# Side-chain swaps in a minibinder for a RelE/ParE family toxin

The starting design is a 92-residue minibinder that lays a helix across the target's helical surface, while its first strand and adjoining loop reach a target strand. The target is a type II toxin-antitoxin system RelE/ParE family toxin from Lachnospiraceae.

Target: MLNVDFYHKSNGECSVREYLDSLTPKLRTKMLRSIMLLEEFGTGLRMPYSGAIGDGIFELRSIVGNDITRVLYFFVEGNTAILTNGFTKKTQKTPAGKIKKANLYRTDYYMKNNSKE

Starting binder: RRFEERVRRFSISGYDIEITVRPSKELKPPRFRSSGNRLRGRRYDEKNGHRYVVTAEMKAKDGSKLDSEDRFIRNLFLGFSDMVFDDVIKRR

Backbone model:
């Protein structure tokens, strides 16, 4: 089983926690299912629940009706995935800003957890 | 072998979570109770003429206290509880 953790900013804030709390119960339950499947299947999790976005960033996926929820994550040593941020897609716009945010959080994670680098 | 109860265990973001689904003769309102780093809840549900009790337990691995009134903790607890019940029962 994979360890699944949420990224936390230095001040303790957690983007994924805020995102999950912003969802309706139905959307939240569906995304929590995808998170549980990530814990269960780890790197073996595939479409339609997960997809690679590039540069080691992955996307958890869930759909309820017309609402498309996404949570971005990356893998670290120690059989662990770190969830960085989430969003709900209802627009034609691409989530480039969300991917950029995930990369910023990944860089911050490594700086804090690998300070000897 | 046939089923008496179904148990699902997982660990997410520093919480250990255990959900148990068992047959029940009762239907009662949900209950929540926290003590130290643990939160325990029960809810009852019915499907196809059969009643069930869903017991959920959550534990903070770092020993920090769990507050059943914290919105995130409550949402997480209820969300996983609903998810597991749906998986166990909606297979048919």
């Amino acid at each position: 089983m994979l360890n699944v953790d949420f990224y936390h900013k230095s001040n303790g804030e957690c983007s994924v926690r805020e995102y999950l709390d912003s969802l309706t119960p139905k959307l939240r339950t569906k995304m929590l299912r995808s998170i549980m499947l990530l814990e269960e299947f780890g790197t073996g999790l595939r479409m339609p629940y997960s997809g690679a976005i590039g540069d080691g960033i992955f996307e958890l996926r869930s759909i309820v009706g017309n609402d498309i929820t996404r949570v971005l994550y990356f893998f670290v040593e120690g059989n662990t995935a770190i969830l960085t941020n989430g969003f709900t897609k209802k627009t034609q716009k691409t989530p480039a800003g969300k991917i950029k945010k995930a990369n910023l959080y990944r860089t911050d994670y490594y700086m804090k957890n690998n300070s000897k680098e | 072998r046939r089923f008496e109860e179904r148990v699902r265990r997982f660990s997410i973001s520093g919480y250990d979570i255990e959900i148990t689904v068992r047959p029940s003769k009762e239907l009662k309102p949900p209950r929540f109770r926290s003590s130290g780093n643990r939160l325990r809840g029960r809810r009852y549900d019915e499907k196809n003429g059969h009643r069930y009790v869903v017991t959920a337990e959550m534990k903070a691995k770092d020993g920090s206290k769990l507050d059943s009134e914290d919105r995130f903790i409550r949402n997480l607890f209820l969300g996983f509880s609903d998810m597991v019940f749906d998986d166990v029962i909606k297979r048919r």

All structures and binding effects here are computed estimates that experiments would need to confirm. Each round modifies the best design so far and is compared with it. Residues belong to the binder unless marked as the target's.

## Round 1: N75->S + I89->V

Problem: In the helix, N75 hydrogen-bonds to target D21 and R28, while I89 makes no steady contact. Is this variant predicted to bind better or worse?

Solution: Far worse, so it is dropped. S75 loses the hydrogen bond to target R28, and F72 and L76 lose some packing. Serine may be too short to bridge both partners, though neither swap is tested alone.

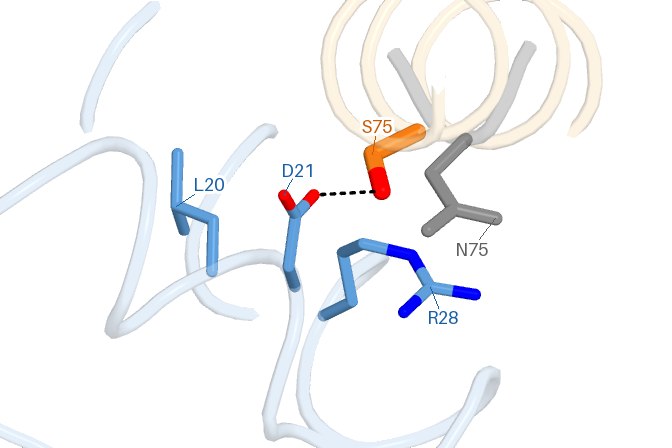
N75->S beside target L20, D21 and R28, with the old side chain gray, the new one orange and target residues blue. Here and below, any dashes link polar atoms that lie close in one sampled model; the text counts only contacts that most of the models share.

## Round 2: F72->L

Problem: Helix residue F72 rests against target F6, R17 and D21. Does leucine weaken or strengthen predicted binding?

Solution: It weakens it greatly, and F72 stays. L72 reaches only target R17, and L76 loses target L32. The broad ring probably helps seat the helix.

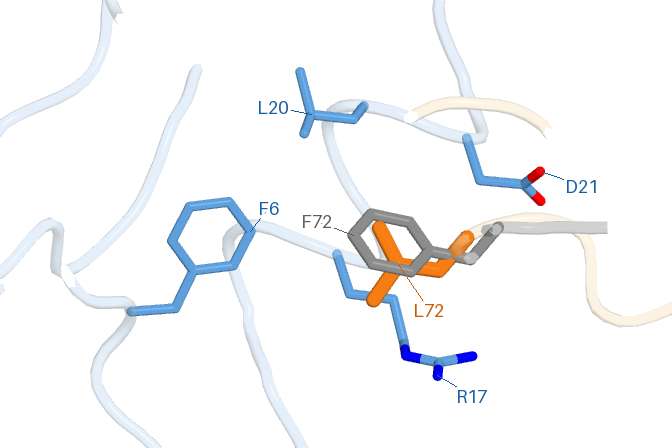
F72->L with target F6, R17, L20 and D21.

## Round 3: R71->K + F80->V

Problem: Along the helix, R71 hydrogen-bonds to target D21's backbone, and F80 covers target L32. Do these swaps compromise modelled recognition?

Solution: Yes, and both are discarded. K71 lies against target D21 without the hydrogen bond, and V80 only grazes target L32. Either loss could matter.

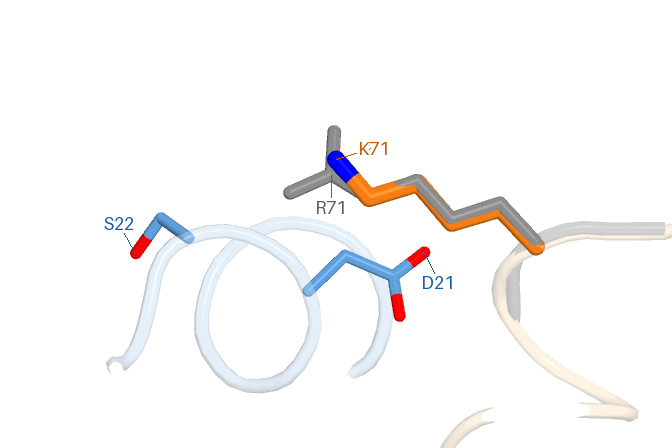
R71->K with target D21 and S22.

## Round 4: D87->G

Problem: Helix residue D87 forms a salt bridge with target R33. Should glycine bind better or worse?

Solution: Predicted binding drops, so D87 stays. G87 makes no steady contact, but the cost may come from glycine loosening the helix more than from the missing bridge.

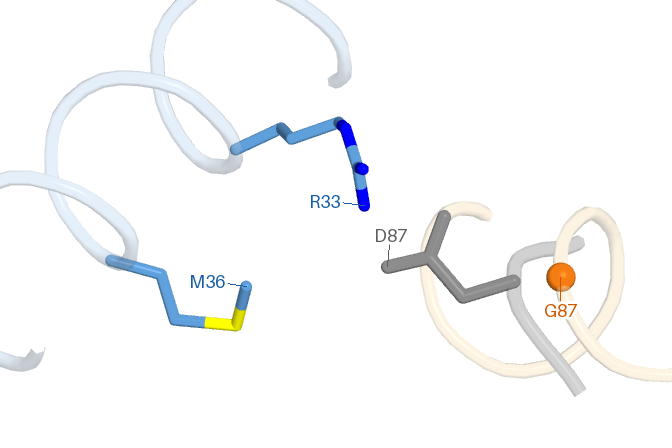
D87->G with target R33 and M36.

## Round 5: R71->S

Problem: R71 both touches and hydrogen-bonds to target D21. Does serine weaken or strengthen computed binding?

Solution: It weakens it, and R71 remains. S71 scarcely reaches target D21, suggesting that arginine's length and hydrogen-bonding tip are useful here.

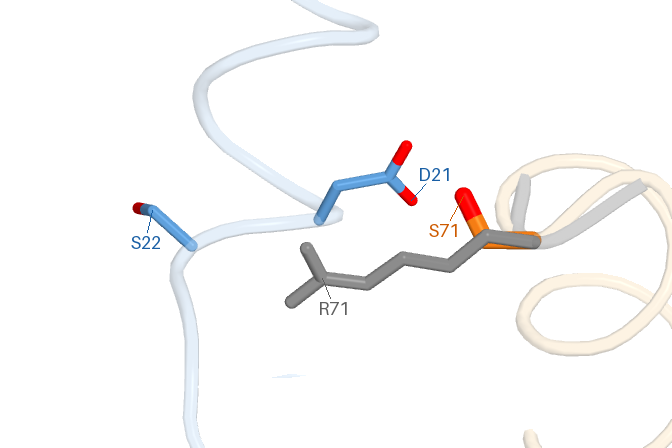
R71->S with target D21 and S22.

## Round 6: S11->V

Problem: S11, in the first strand, makes a backbone hydrogen bond to target E39. Does valine compromise recognition?

Solution: Yes, predicted recognition suffers, and S11 stays. The bond survives, so the contacts do not explain the decline.

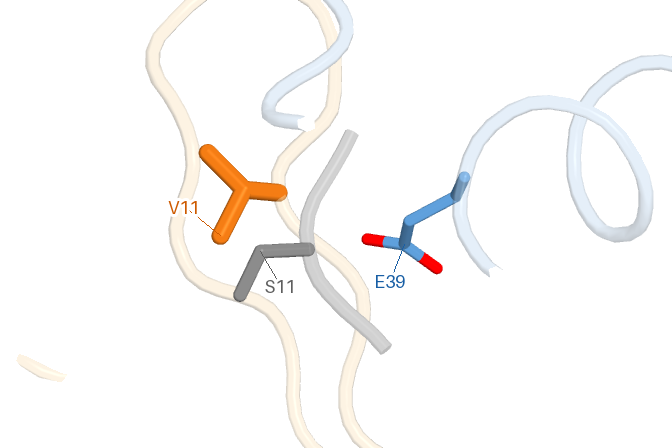
S11->V with target E39.

## Round 7: I12->L + I73->L

Problem: Strand residue I12 nestles against target F6 and I35, while helix residue I73 has no steady contact. Would this variant bind better or worse?

Solution: Predicted binding improves, and both swaps carry forward. L12 meets target V4, F6 and M36, while L73 stays off the interface. G79 gains a backbone hydrogen bond to target T29, though the S11 bond and D70's salt bridge to target R17 disappear. Leucine may fit this hydrophobic patch better, but the credit belongs to the pair.

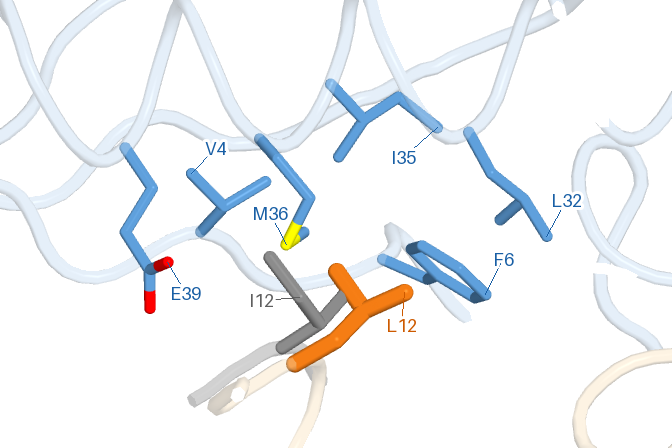
I12->L with target V4, F6, L32, I35, M36 and E39.

## Round 8: S13->D

Problem: Loop residue S13 pairs backbones with target V4, hydrogen-bonds to target D5 and touches target F6. Does aspartate weaken or strengthen predicted binding?

Solution: It strengthens it, and D13 joins the best design so far. The backbone pairing holds, and D13 adds a salt bridge to target R17 and hydrogen bonds to target H8 and the target F6 backbone. These apparently outweigh the like charge of nearby target D5.

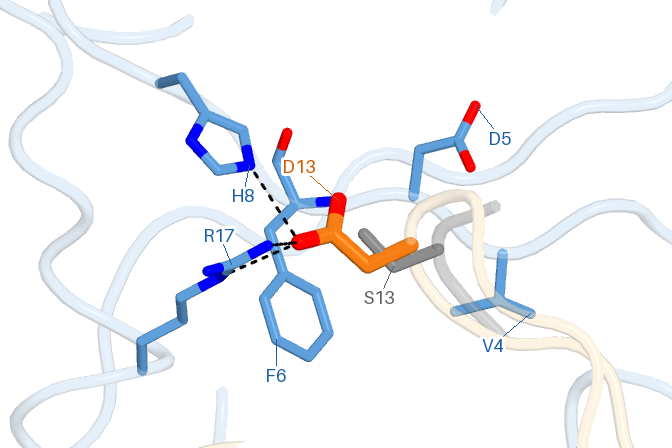
S13->D with target V4, D5, F6, H8 and R17.

## Round 9: F10->Y

Problem: Strand residue F10 leans on target M36. Does tyrosine compromise recognition?

Solution: No, predicted recognition is about the same, and F10 stays. Y10 keeps that contact, and its hydroxyl seems to add nothing. G79 loses its bond to target T29 without evident cost.

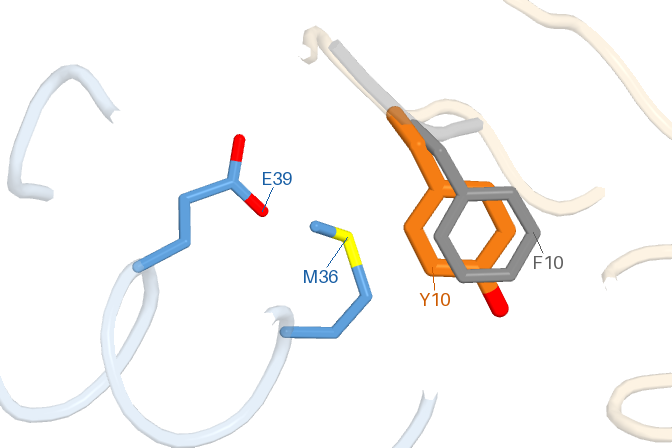
F10->Y with target M36 and E39.

## Round 10: F72->M

Problem: F72 spans target F6, R17 and D21. Is methionine expected to bind better or worse?

Solution: Far worse, and it is rejected. The variant cannot be placed reliably on the target. Together with the leucine result, this suggests that hydrophobicity alone cannot replace the ring.

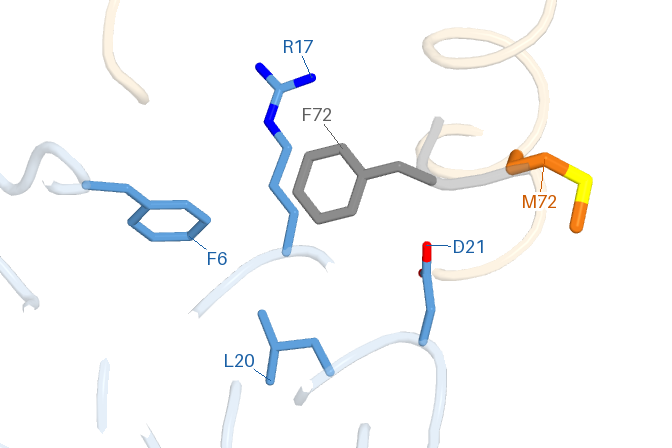
F72->M laid onto the earlier design's pose, with target F6, R17, L20 and D21.

## Round 11: F10->Y + D87->E

Problem: F10 contacts target M36, and D87 pairs with target R33. Do these swaps weaken or strengthen predicted binding?

Solution: Neither; it holds steady, and they are not adopted. Y10 retains its contact, while E87 has no steady partner. The bridge looks dispensable here, which supports helix loosening as glycine's problem.

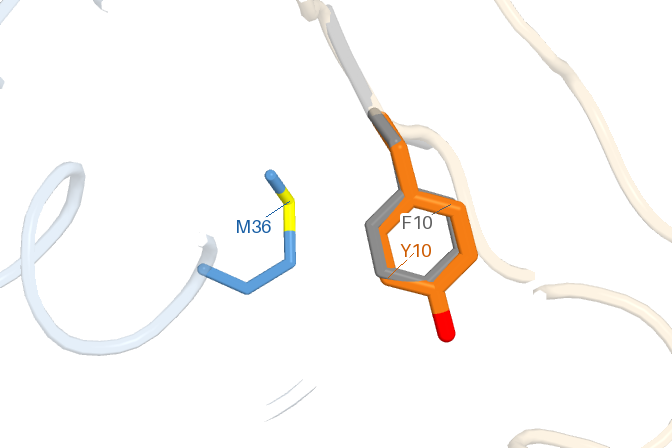
F10->Y with target M36.

## Round 12: D13->I + Y15->W

Problem: D13 engages target V4, F6, H8 and R17, while Y15, in the second strand, hydrogen-bonds to target R17. Do these swaps compromise modelled recognition?

Solution: Yes, severely, and both are dropped. I13 keeps the backbone pairing but loses target H8 and R17, and W15 makes no steady contact. Losing both links to that arginine probably hurts, despite a new salt bridge from R8 to target E40.

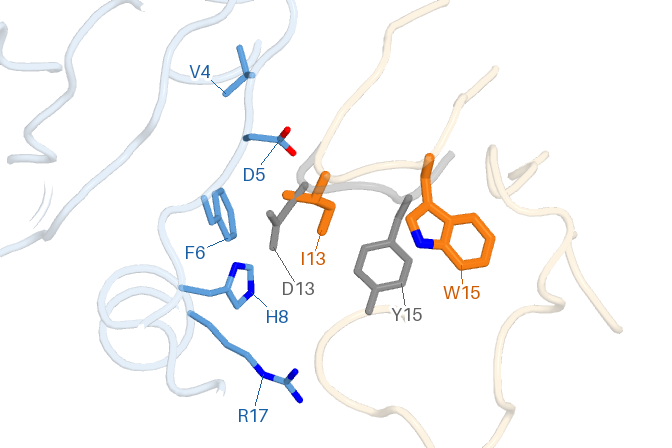
D13->I + Y15->W with target V4, D5, F6, H8 and R17.

## Round 13: D82->Q + R92->Q

Problem: Helix residue D82 touches target T29, and terminal R92 has no steady contact. Is this variant predicted to bind better or worse?

Solution: About the same, so the best design so far stands. Q82 still touches target T29 and Q92 remains free, suggesting that neither charge is essential.

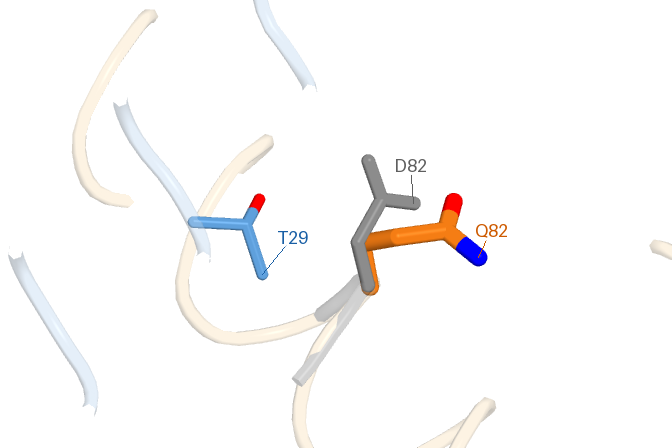
D82->Q with target T29.

## Round 14: M83->W + D86->W

Problem: In the helix, M83 fits against target L32, R33 and M36, while D86 brushes target R33. Do two tryptophans weaken or strengthen computed binding?

Solution: They weaken it and are discarded. W83 loses target L32 and a backbone hydrogen bond to target R33, W86 finds no steady partner, and N75 loses its bond to target R28. The bulk may shift the helix.

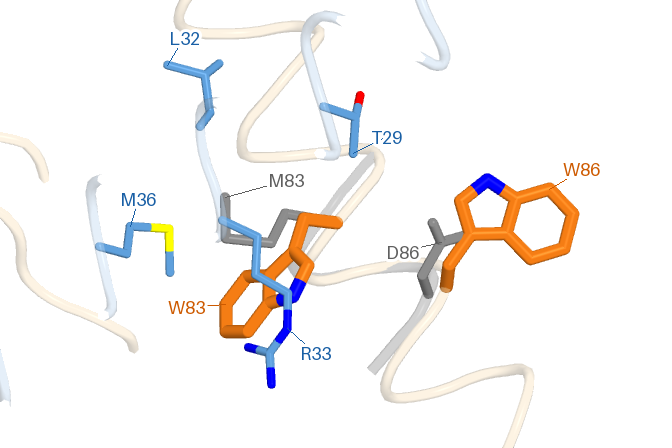
M83->W + D86->W with target T29, L32, R33 and M36.

## Round 15: L12->S + D13->E

Problem: L12 lies against target V4 and F6, and D13 bonds to target H8 and R17. Do these swaps compromise predicted recognition?

Solution: Yes, greatly, and neither is kept. E13 preserves the hydrogen bonds and salt bridge, while S12 only skims target V4, I35 and E39. Lost hydrophobic packing is the likelier cause, though it is not isolated.

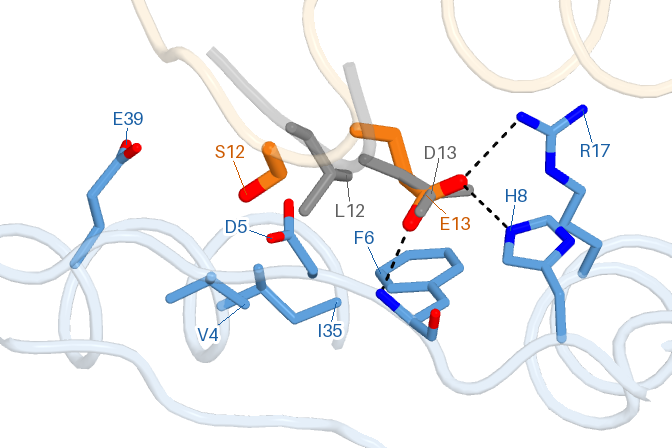
L12->S + D13->E with target V4, D5, F6, H8, R17, I35 and E39.

## Round 16: L12->E + F72->Y

Problem: L12 touches target V4 and F6, and F72 touches target F6, R17 and D21. Would this variant bind better or worse?

Solution: Predicted binding drops sharply, so both are rejected. No dependable bound arrangement emerges. Burying a charge at position 12 could be costly, and tyrosine's share cannot be separated.

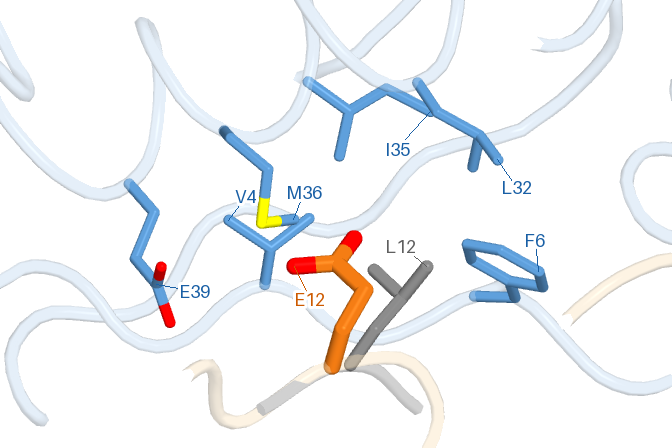
L12->E laid onto the earlier design's pose, with target V4, F6, L32, I35, M36 and E39.

## Round 17: F32->L + F80->M

Problem: F32, in the binder's third strand, has no steady contact, while F80 covers target L32 and M36. Do these swaps weaken or strengthen predicted binding?

Solution: They strengthen it, and both are kept. M80 retains both partners, and binder L32 stays off the interface. S11 regains its bond to target E39, and D82 replaces G79 in hydrogen-bonding to target T29. Flexible methionine may settle better, or the strand swap may help indirectly.

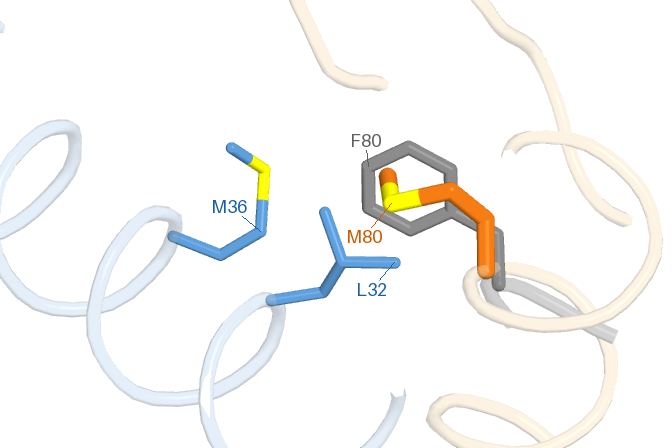
F80->M with target L32 and M36.

## The resulting design

The overall best carries I12->L + S13->D + F32->L + I73->L + F80->M. It has a confidently modelled interface and is predicted to bind far better than the starting design.

Final binder: RRFEERVRRFSLDGYDIEITVRPSKELKPPRLRSSGNRLRGRRYDEKNGHRYVVTAEMKAKDGSKLDSEDRFLRNLFLGMSDMVFDDVIKRR

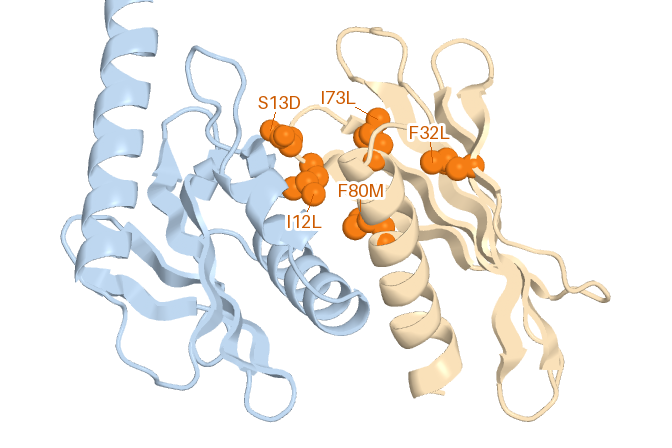
The whole final complex, with the target pale blue, the binder pale orange and side chains that differ from the start as orange spheres.

## What this target wants

The predictions favor hydrophobic cover for target V4, F6, L32 and M36: leucine at binder position 12, phenylalanine at 72, a ring at 10, and L76, M80 and M83 along the helix. Around that core, they favor aspartate at 13 for target H8 and R17, supported by Y15, with R71 and N75 reaching target D21 and R28. The charge at 82 and the salt bridge from 87 appear less important.

They argue against leucine or methionine at 72, serine at 71, valine at 11 and glycine at 87. With less certainty, because these come from paired swaps, they also disfavor polar residues at 12, isoleucine at 13, short side chains at 75 and 80, and tryptophans at 15, 83 and 86.